A valine on a helix, one turn beyond a pair of arginines, marked the site where a nanobody was modelled against the ribonuclease P protein component from Alphaproteobacteria. All structures and binding outcomes here were predicted by computer, not measured.

Target sequence: MPQRADFLRLQASGRKQVTPGFILQVAARPSDIPAGRQPRVGFTVTKKIGNAVIRNRVRRRLRSLAREILVPSARIDLDYVLIGRHDAVRRDYASMADDLRRALHRLKVQEPAGAT

Starting nanobody, numbered sequentially rather than by an antibody scheme: QVQLQESGGGLVQPGGSLRLSCTASESIMLEYYIGWYRQISGKERELVARIRPDGGSTDYSDSVKGRFTITRDNTKNTVYLQMNSLKRGDTAVYYCNAIDDSPDGFILIWGQGTQVTVSS

Backbone model:
């Protein structure tokens, strides 16, 4: 579980993008965690989204999305959180993937393509 | 401290085979999804193969299905990627990756990478 201090730090950063299915928040990784190797990705789905079945479905969809889109490009100096919104229950997965790619690009928080 | 140690990369001709190894701690082997990503020069990293901590489920990218096999040996704390029928397009740096997948989020651990070059 992400620590409460992690949530507060991410909320305070001001680096966020809102999409129909989720909110992406990003913050610098605390200096006491090795910056080179372990980005963290968190998922938050509040009770206002729905009952436990709905929340678990949203979590599963956000996890799949993060594994496909975020993990390959995540910067090692950043922490990321996806905050679920109700549209994540049924929104087309390809559309959510495009939303996440655009959010990452707009915030400039993805690892650049490999150099030759 | 190195948390994931890759080995087995090298130069191979098209049609050849290589086996990559990724050695991790017992706790990583028991709790994390472990897999391989690759980064082709000038491109973003992409998933190659992934295996669950329980060993019951594997995922492969479409570009490697039928040619690559991921396996695990818990007694050696090692995950293997057997790469057969290699093509020039498989040339990349291959990274071992571990994901701690909990309900509230996950931690990503990356290895240092091992070069695979397919060239005649």
């Amino acid at each position: 579980m992400p620590q409460r201090a992690d949530f507060l730090r991410l909320q305070a950063s001001g680096r966020k993008q809102v999409t129909p299915g989720f909110i992406l928040q990003v913050a610098a990784r605390p200096s006491d965690i090795p910056a080179g190797r372990q980005p963290r990705v968190g998922f938050t789905v509040t009770k206002k989204i729905g009952n436990a079945v709905i929340r678990n479905r949203v979590r599963r969809r956000l996890r799949s999305l993060a594994r496909e889109i975020l993990v390959p490009s995540a910067r090692i100096d950043l922490d990321y959180v996806l905050i679920g919104r109700h549209d994540a229950v049924r929104r087309d997965y390809a559309s959510m993937a495009d939303d996440l790619r655009r959010a990452l690009h707009r915030l400039k928080v993805q690892e650049p393509a490999g150099a030759t | 401290q190195v948390q994931l140690q890759e080995s087995g990369g090298g130069l191979v001709q098209p049609g050849g085979s290589l086996r990559l190894s990724c050695t991790a701690s017992e706790s990583i082997m028991l709790e994390y999804y472990i897999g391989w990503y690759r980064q082709i020069s000038g491109k973003e990293r992409e998933l190659v193969a992934r295996i669950r901590p329980d060993g019951g489920s594997t995922d492969y990218s479409d570009s490697v299905k039928g040619r690559f096999t991921i396996t695990r040996d818990n007694t050696k704390n090692t995950v293997y990627l057997q790469m057969n029928s290699l093509k020039r397009g498989d040339t990349a740096v291959y990274y071992c990756n571990a994901i701690d997948d909990s309900p509230d989020g996950f931690i990503l651990i990356w290895g240092q990478g091992t070069q695979v070059t397919v060239s005649s």

That valine was target Val71, and the arginines were Arg63 and Arg67. Binder Tyr37, Ile99, Phe106, Leu108 and Trp110 gathered around Val71, while the backbone of the binder's CDR3 loop hydrogen-bonded to that of target Pro39, Val41 and Phe43. All mutations were in the binder, each mutant being built on and compared with the baseline, the best design up to that point.

The CDR3 mutations p.Asp101Glu and p.Asp104Glu together greatly increased predicted affinity. The longer Glu101 kept the salt bridges to target Arg63 and Arg67. Glu104 kept a backbone hydrogen bond to target Phe43 but lost packing against Met1 and Pro2. Contacts were only retained or lost, so they did not explain the gain. This mutant became the baseline.

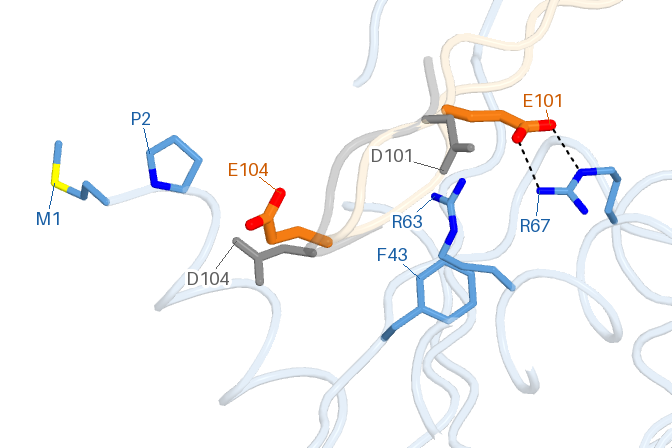
Mutations p.Asp101Glu and p.Asp104Glu near target Phe43, Arg63 and Arg67, with old side chains gray, new ones orange and target residues blue. Here and below, any dashes link polar atoms that lie close in one sampled model; some don't hold up in repeat predictions, and the text doesn't count them.

With p.Pro103Asn and p.Phe106Val, the mutant scored far below the baseline. Pro103 had only grazed the target, whereas the Phe106 ring had lain against target Phe43, Arg63, Ala66, Arg67 and Val71. No reliable binding arrangement emerged. Valine was probably too small to replace the ring, although losing the rigid proline could also have mattered.

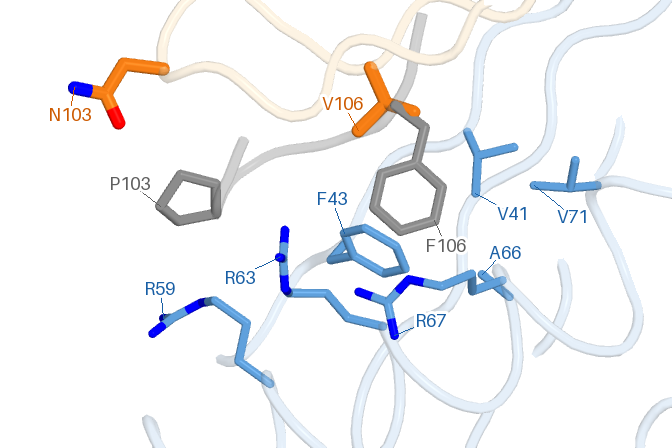
Mutations p.Pro103Asn and p.Phe106Val overlaid on the baseline pose, near target Phe43, Arg63 and Val71.

Predicted binding was sharply reduced by p.Leu108Asn. The leucine had rested against target Pro39 and Val71 while its backbone bonded to Pro39, and the mutant could not be placed with confidence. A polar amide was presumably a poor partner for those two nonpolar side chains.

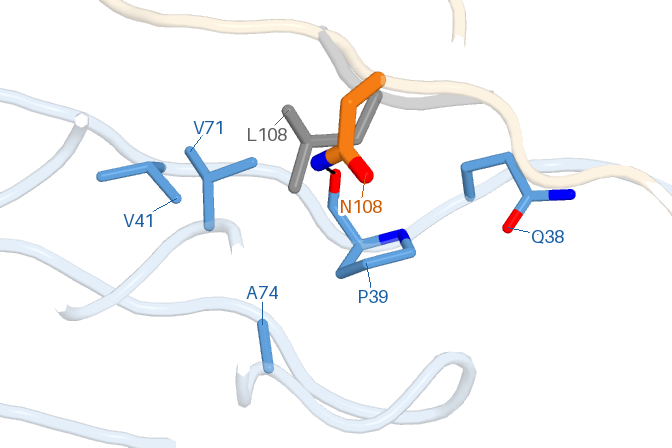
Mutation p.Leu108Asn beside target Pro39, Val41 and Val71.

Combining p.Ser102Thr, p.Glu104Val and p.Gly105Ala left predicted binding essentially unchanged. Binder positions 102 and 104 kept their hydrogen bonds to target Arg63 and Phe43, respectively, and position 105 remained peripheral. Both bonds used the binder's backbone, which may explain the tolerance for new side chains. The mutations were not retained.

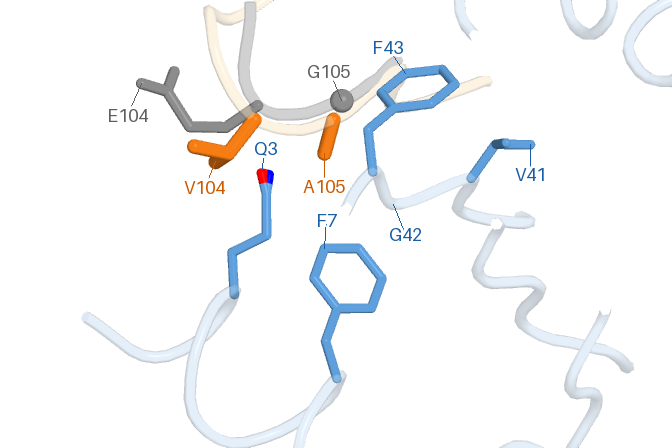
Mutations p.Glu104Val and p.Gly105Ala alongside target Val41, Gly42 and Phe43.

The mutant carrying p.Phe106Asp and p.Ile107Pro badly underperformed in silico. It gave no dependable pose. Aspartate put a charge where the ring had packed between the target's strand and helix, and proline, replacing a residue that had touched target Gln38, may have distorted the paired backbone. Either could have been responsible.

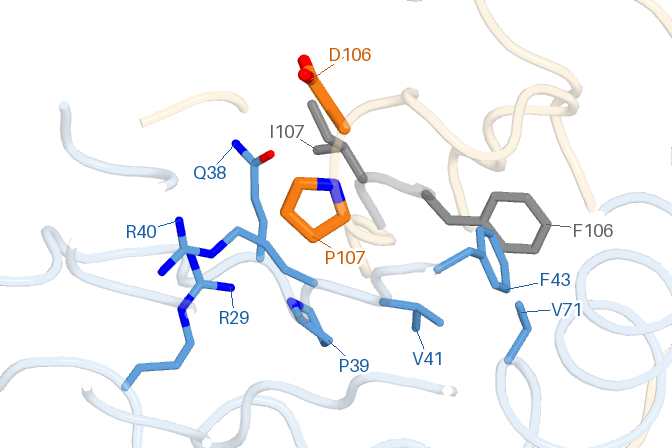
Mutations p.Phe106Asp and p.Ile107Pro superimposed on the baseline pose, with target Gln38, Val41, Phe43 and Val71.

With p.Ile99Val, p.Ile107Leu and p.Leu108Ile, the modelled interface improved. Val99 still touched target Val71, Ile108 preserved the contacts with target Pro39 and Val71, and position 107 shifted from target Gln38 to Arg40. Binder Trp110 gained contacts with target Arg37 and Pro72. Binder Glu101 exchanged its Arg63 salt bridge for a backbone hydrogen bond, and Glu104 lost its bond to Phe43. Reshaping the side chains while keeping them hydrophobic may have refined the fit, and all three mutations entered the baseline.

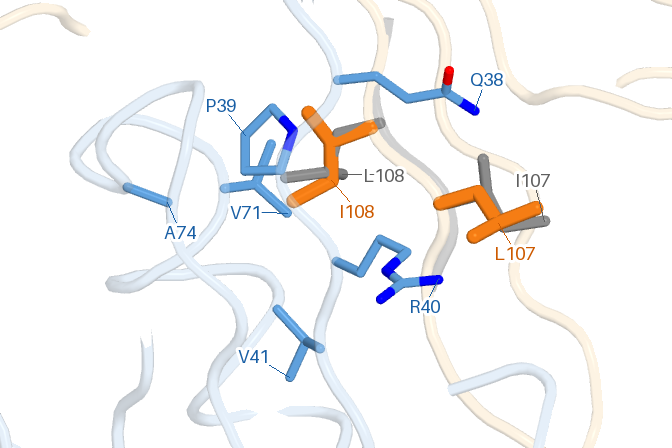
Mutations p.Ile107Leu and p.Leu108Ile near target Gln38, Pro39, Arg40 and Val71.

Predicted affinity decreased steeply with p.Phe106Tyr. Tyrosine retained most of the ring's contacts and added a hydrogen bond to the backbone of target Arg63, but lost contact with Val71. Accommodating a hydroxyl in this snug site probably cost more than the new bond returned.

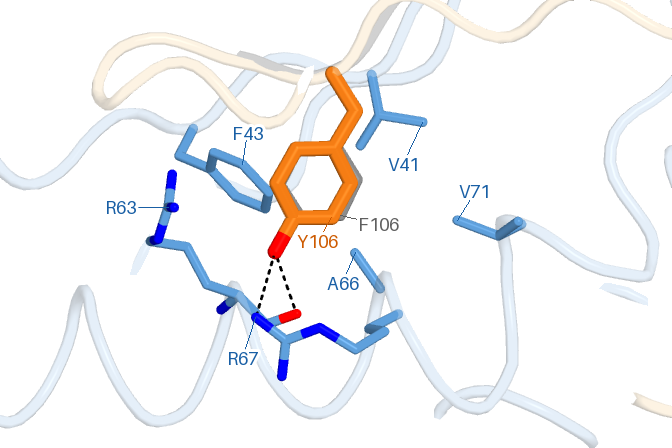
Mutation p.Phe106Tyr among target Phe43, Arg63, Ala66, Arg67 and Val71.

The p.Ile109Val mutant scored above the baseline and replaced it. Both side chains lay against target Gln38, so the benefit seemed indirect. Binder Val2 gained a backbone hydrogen bond to Gln38, while binder Tyr33 and Phe106 gained packing against target Arg67 and Val41, respectively. A close approach of like charges between binder Arg50 and target Arg67 also disappeared. The smaller residue may have let the nanobody settle differently.

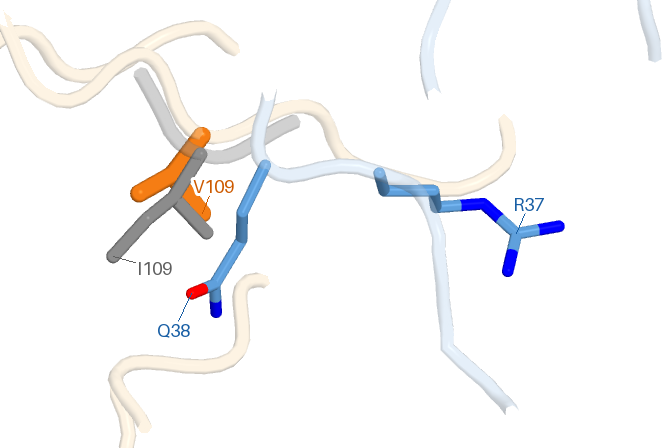
Mutation p.Ile109Val next to target Arg37 and Gln38.

After p.Glu101Arg, the modelled interface deteriorated severely. Glutamate had formed a salt bridge with target Arg67 and a backbone hydrogen bond to Arg63, whereas arginine merely brushed Arg63. The likely cause was a positive charge facing an already positive stretch of helix.

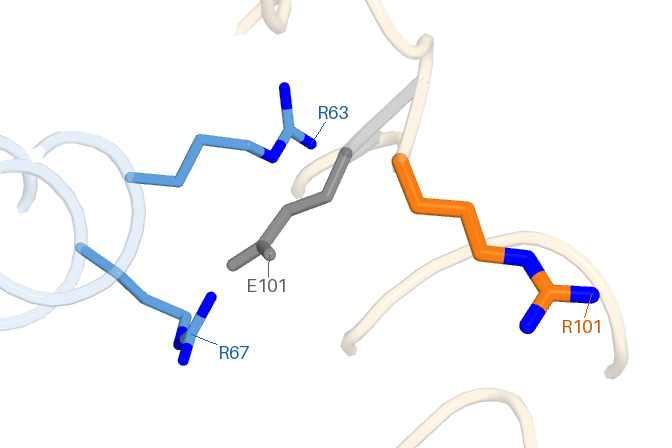
Mutation p.Glu101Arg opposite target Arg63 and Arg67.

Together, p.Arg50His, p.Pro103Asn and p.Glu104Ala greatly reduced predicted binding. In the baseline, Arg50 of CDR2 lay against target Arg67 and formed a salt bridge with Glu68. Neither His50 nor Asn103 held a consistent contact, and binder Tyr33 left Arg67, although Ala104 touched target Met1. Losing the salt bridge was a plausible cause, but it was not tested alone.

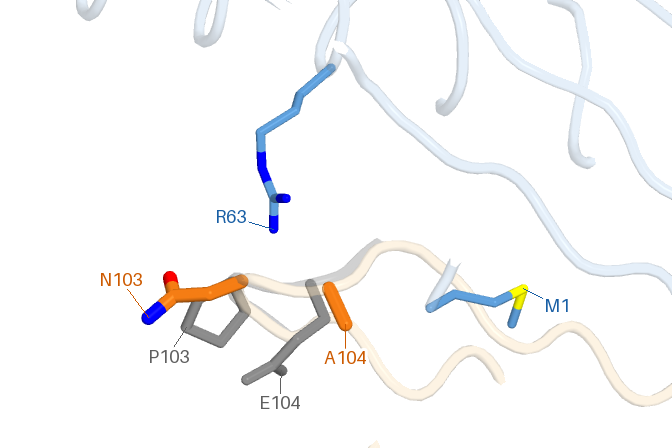
Mutations p.Pro103Asn and p.Glu104Ala with target Met1 and Arg63.

The pair p.Asn97Ser and p.Ile108Thr scored far below the baseline. Asn97 had been at the fringe of target Val71, while Ile108 had packed against both Pro39 and Val71. The mutant's placement was uncertain. As with the earlier asparagine, polarity at binder position 108 was the likelier problem.

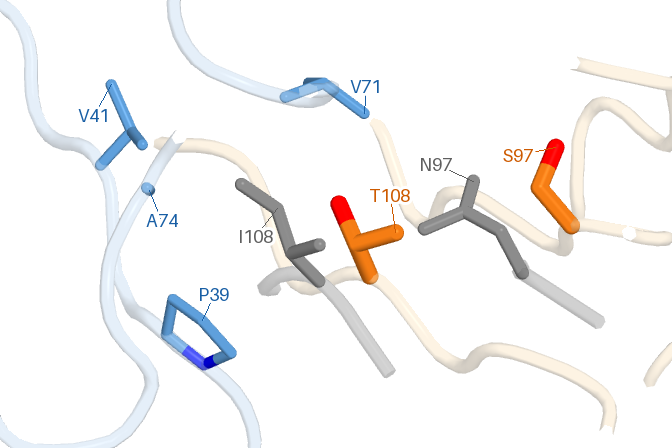
Mutations p.Asn97Ser and p.Ile108Thr near target Pro39, Val41 and Val71.

Introducing p.Val99Ile and p.Phe106Lys caused a large decrease in predicted affinity. No trustworthy pose was found. Isoleucine at 99 had been accommodated beside target Val71 in earlier designs, so suspicion fell on the flexible, charged lysine that replaced the ring.

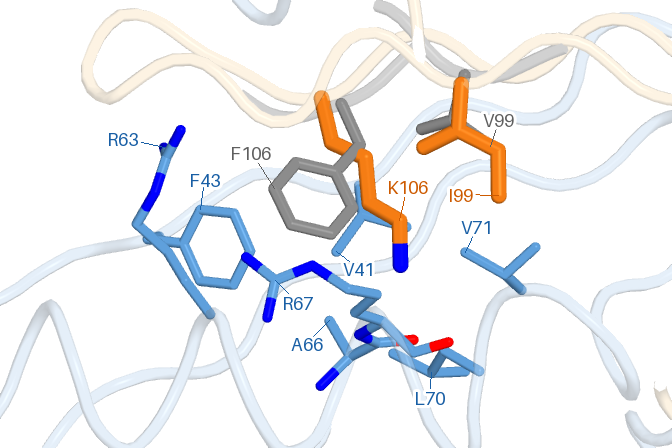
Mutations p.Val99Ile and p.Phe106Lys placed on the baseline pose, among target Phe43, Arg63, Arg67 and Val71.

A mutant with p.Arg50Lys, p.Ser102Asp and p.Glu104Asp underperformed in silico by a wide margin. Lys50 lacked the salt bridge to target Glu68 and brought its charge close to Arg67. Asp102 kept the backbone bond to target Arg63 and Asp104 restored the one to Phe43, but binder Val2, Tyr33 and Tyr37 each lost a contact. Positive charge alone may not have sufficed at position 50, though the other mutations clouded that inference.

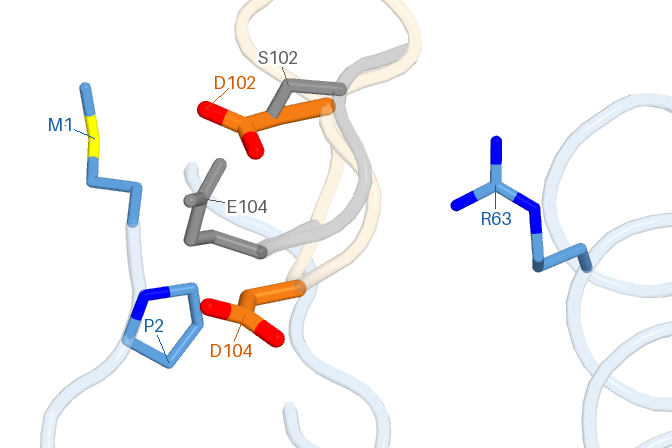
Mutations p.Ser102Asp and p.Glu104Asp beside target Met1, Pro2 and Arg63.

Predicted binding was reduced with p.Val109Ser. Serine stayed against target Gln38 and added a hydrogen bond to it, while binder Tyr37 lost its packing against target Val71. The new bond may have offered little over bonding to water, and serine favors an extended backbone less than valine does.

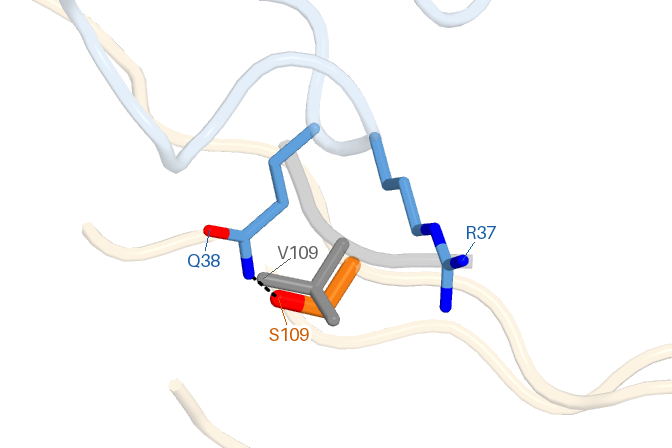
Mutation p.Val109Ser alongside target Arg37 and Gln38.

The modelled interface deteriorated greatly with p.Pro103Ala, p.Phe106Tyr and p.Leu107Thr. Position 103 stayed marginal, and Thr107 lost the leucine's packing against target Arg40. Tyr106 hydrogen-bonded to target Arg63 and Arg67 but no longer packed against Val41. Tyrosine alone had already been costly, making it a probable contributor here.

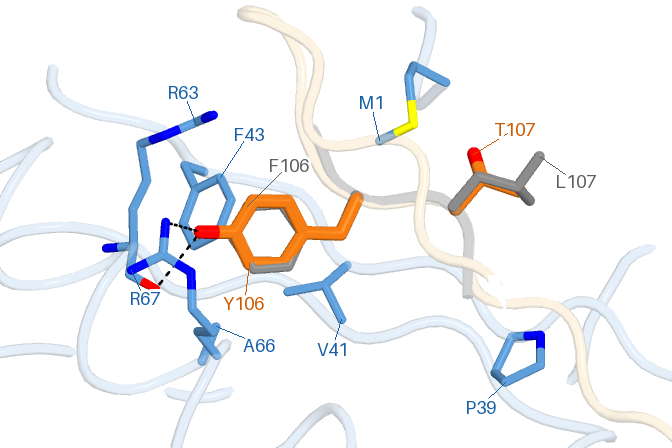
Mutations p.Phe106Tyr and p.Leu107Thr with target Pro39, Val41, Phe43, Arg63 and Arg67.

The p.Pro103Lys mutant scored about level with the baseline and was not adopted. Like proline, lysine only skimmed target Arg63, suggesting that this side chain mattered little to the interface.

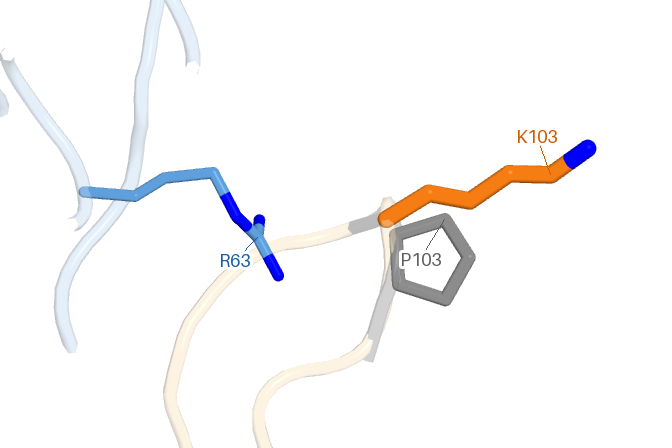
Mutation p.Pro103Lys near target Arg63.

The best design overall carried p.Ile99Val, p.Asp101Glu, p.Asp104Glu, p.Ile107Leu, p.Leu108Ile and p.Ile109Val. It scored far above the starting nanobody, and its interface was predicted with confidence.

Final sequence: QVQLQESGGGLVQPGGSLRLSCTASESIMLEYYIGWYRQISGKERELVARIRPDGGSTDYSDSVKGRFTITRDNTKNTVYLQMNSLKRGDTAVYYCNAVDESPEGFLIVWGQGTQVTVSS

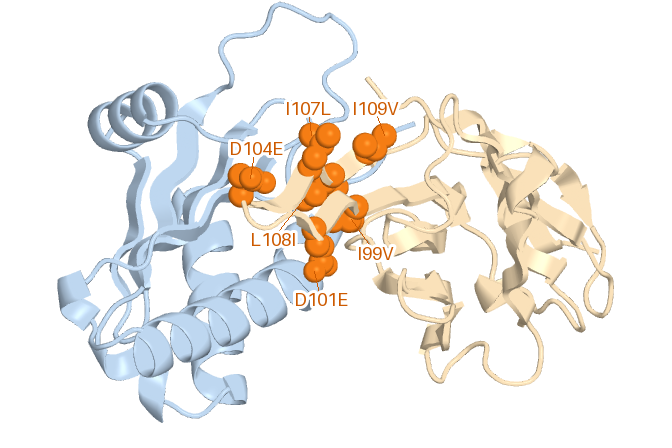
The whole final complex, with the target pale blue, the binder pale orange and side chains that differ from the start as orange spheres.

The predictions favored a CDR3 whose backbone paired with target Pro39 and Val41, anchored by phenylalanine at binder position 106 and isoleucine or leucine at 108. Aliphatic residues suited the surrounding binder positions, with Val99 against target Val71, Leu107 against Arg40 and Val109 against Gln38. The charged part of the target helix was best matched by an acidic residue at 101, facing Arg63 and Arg67, and, less certainly, by arginine at 50, reaching Glu68. Binder positions 102 to 105 tolerated several substitutions. The predictions disfavored a positive charge at 101, polar residues at 108 or 109, and every tested replacement of Phe106, even one that added hydrogen bonds.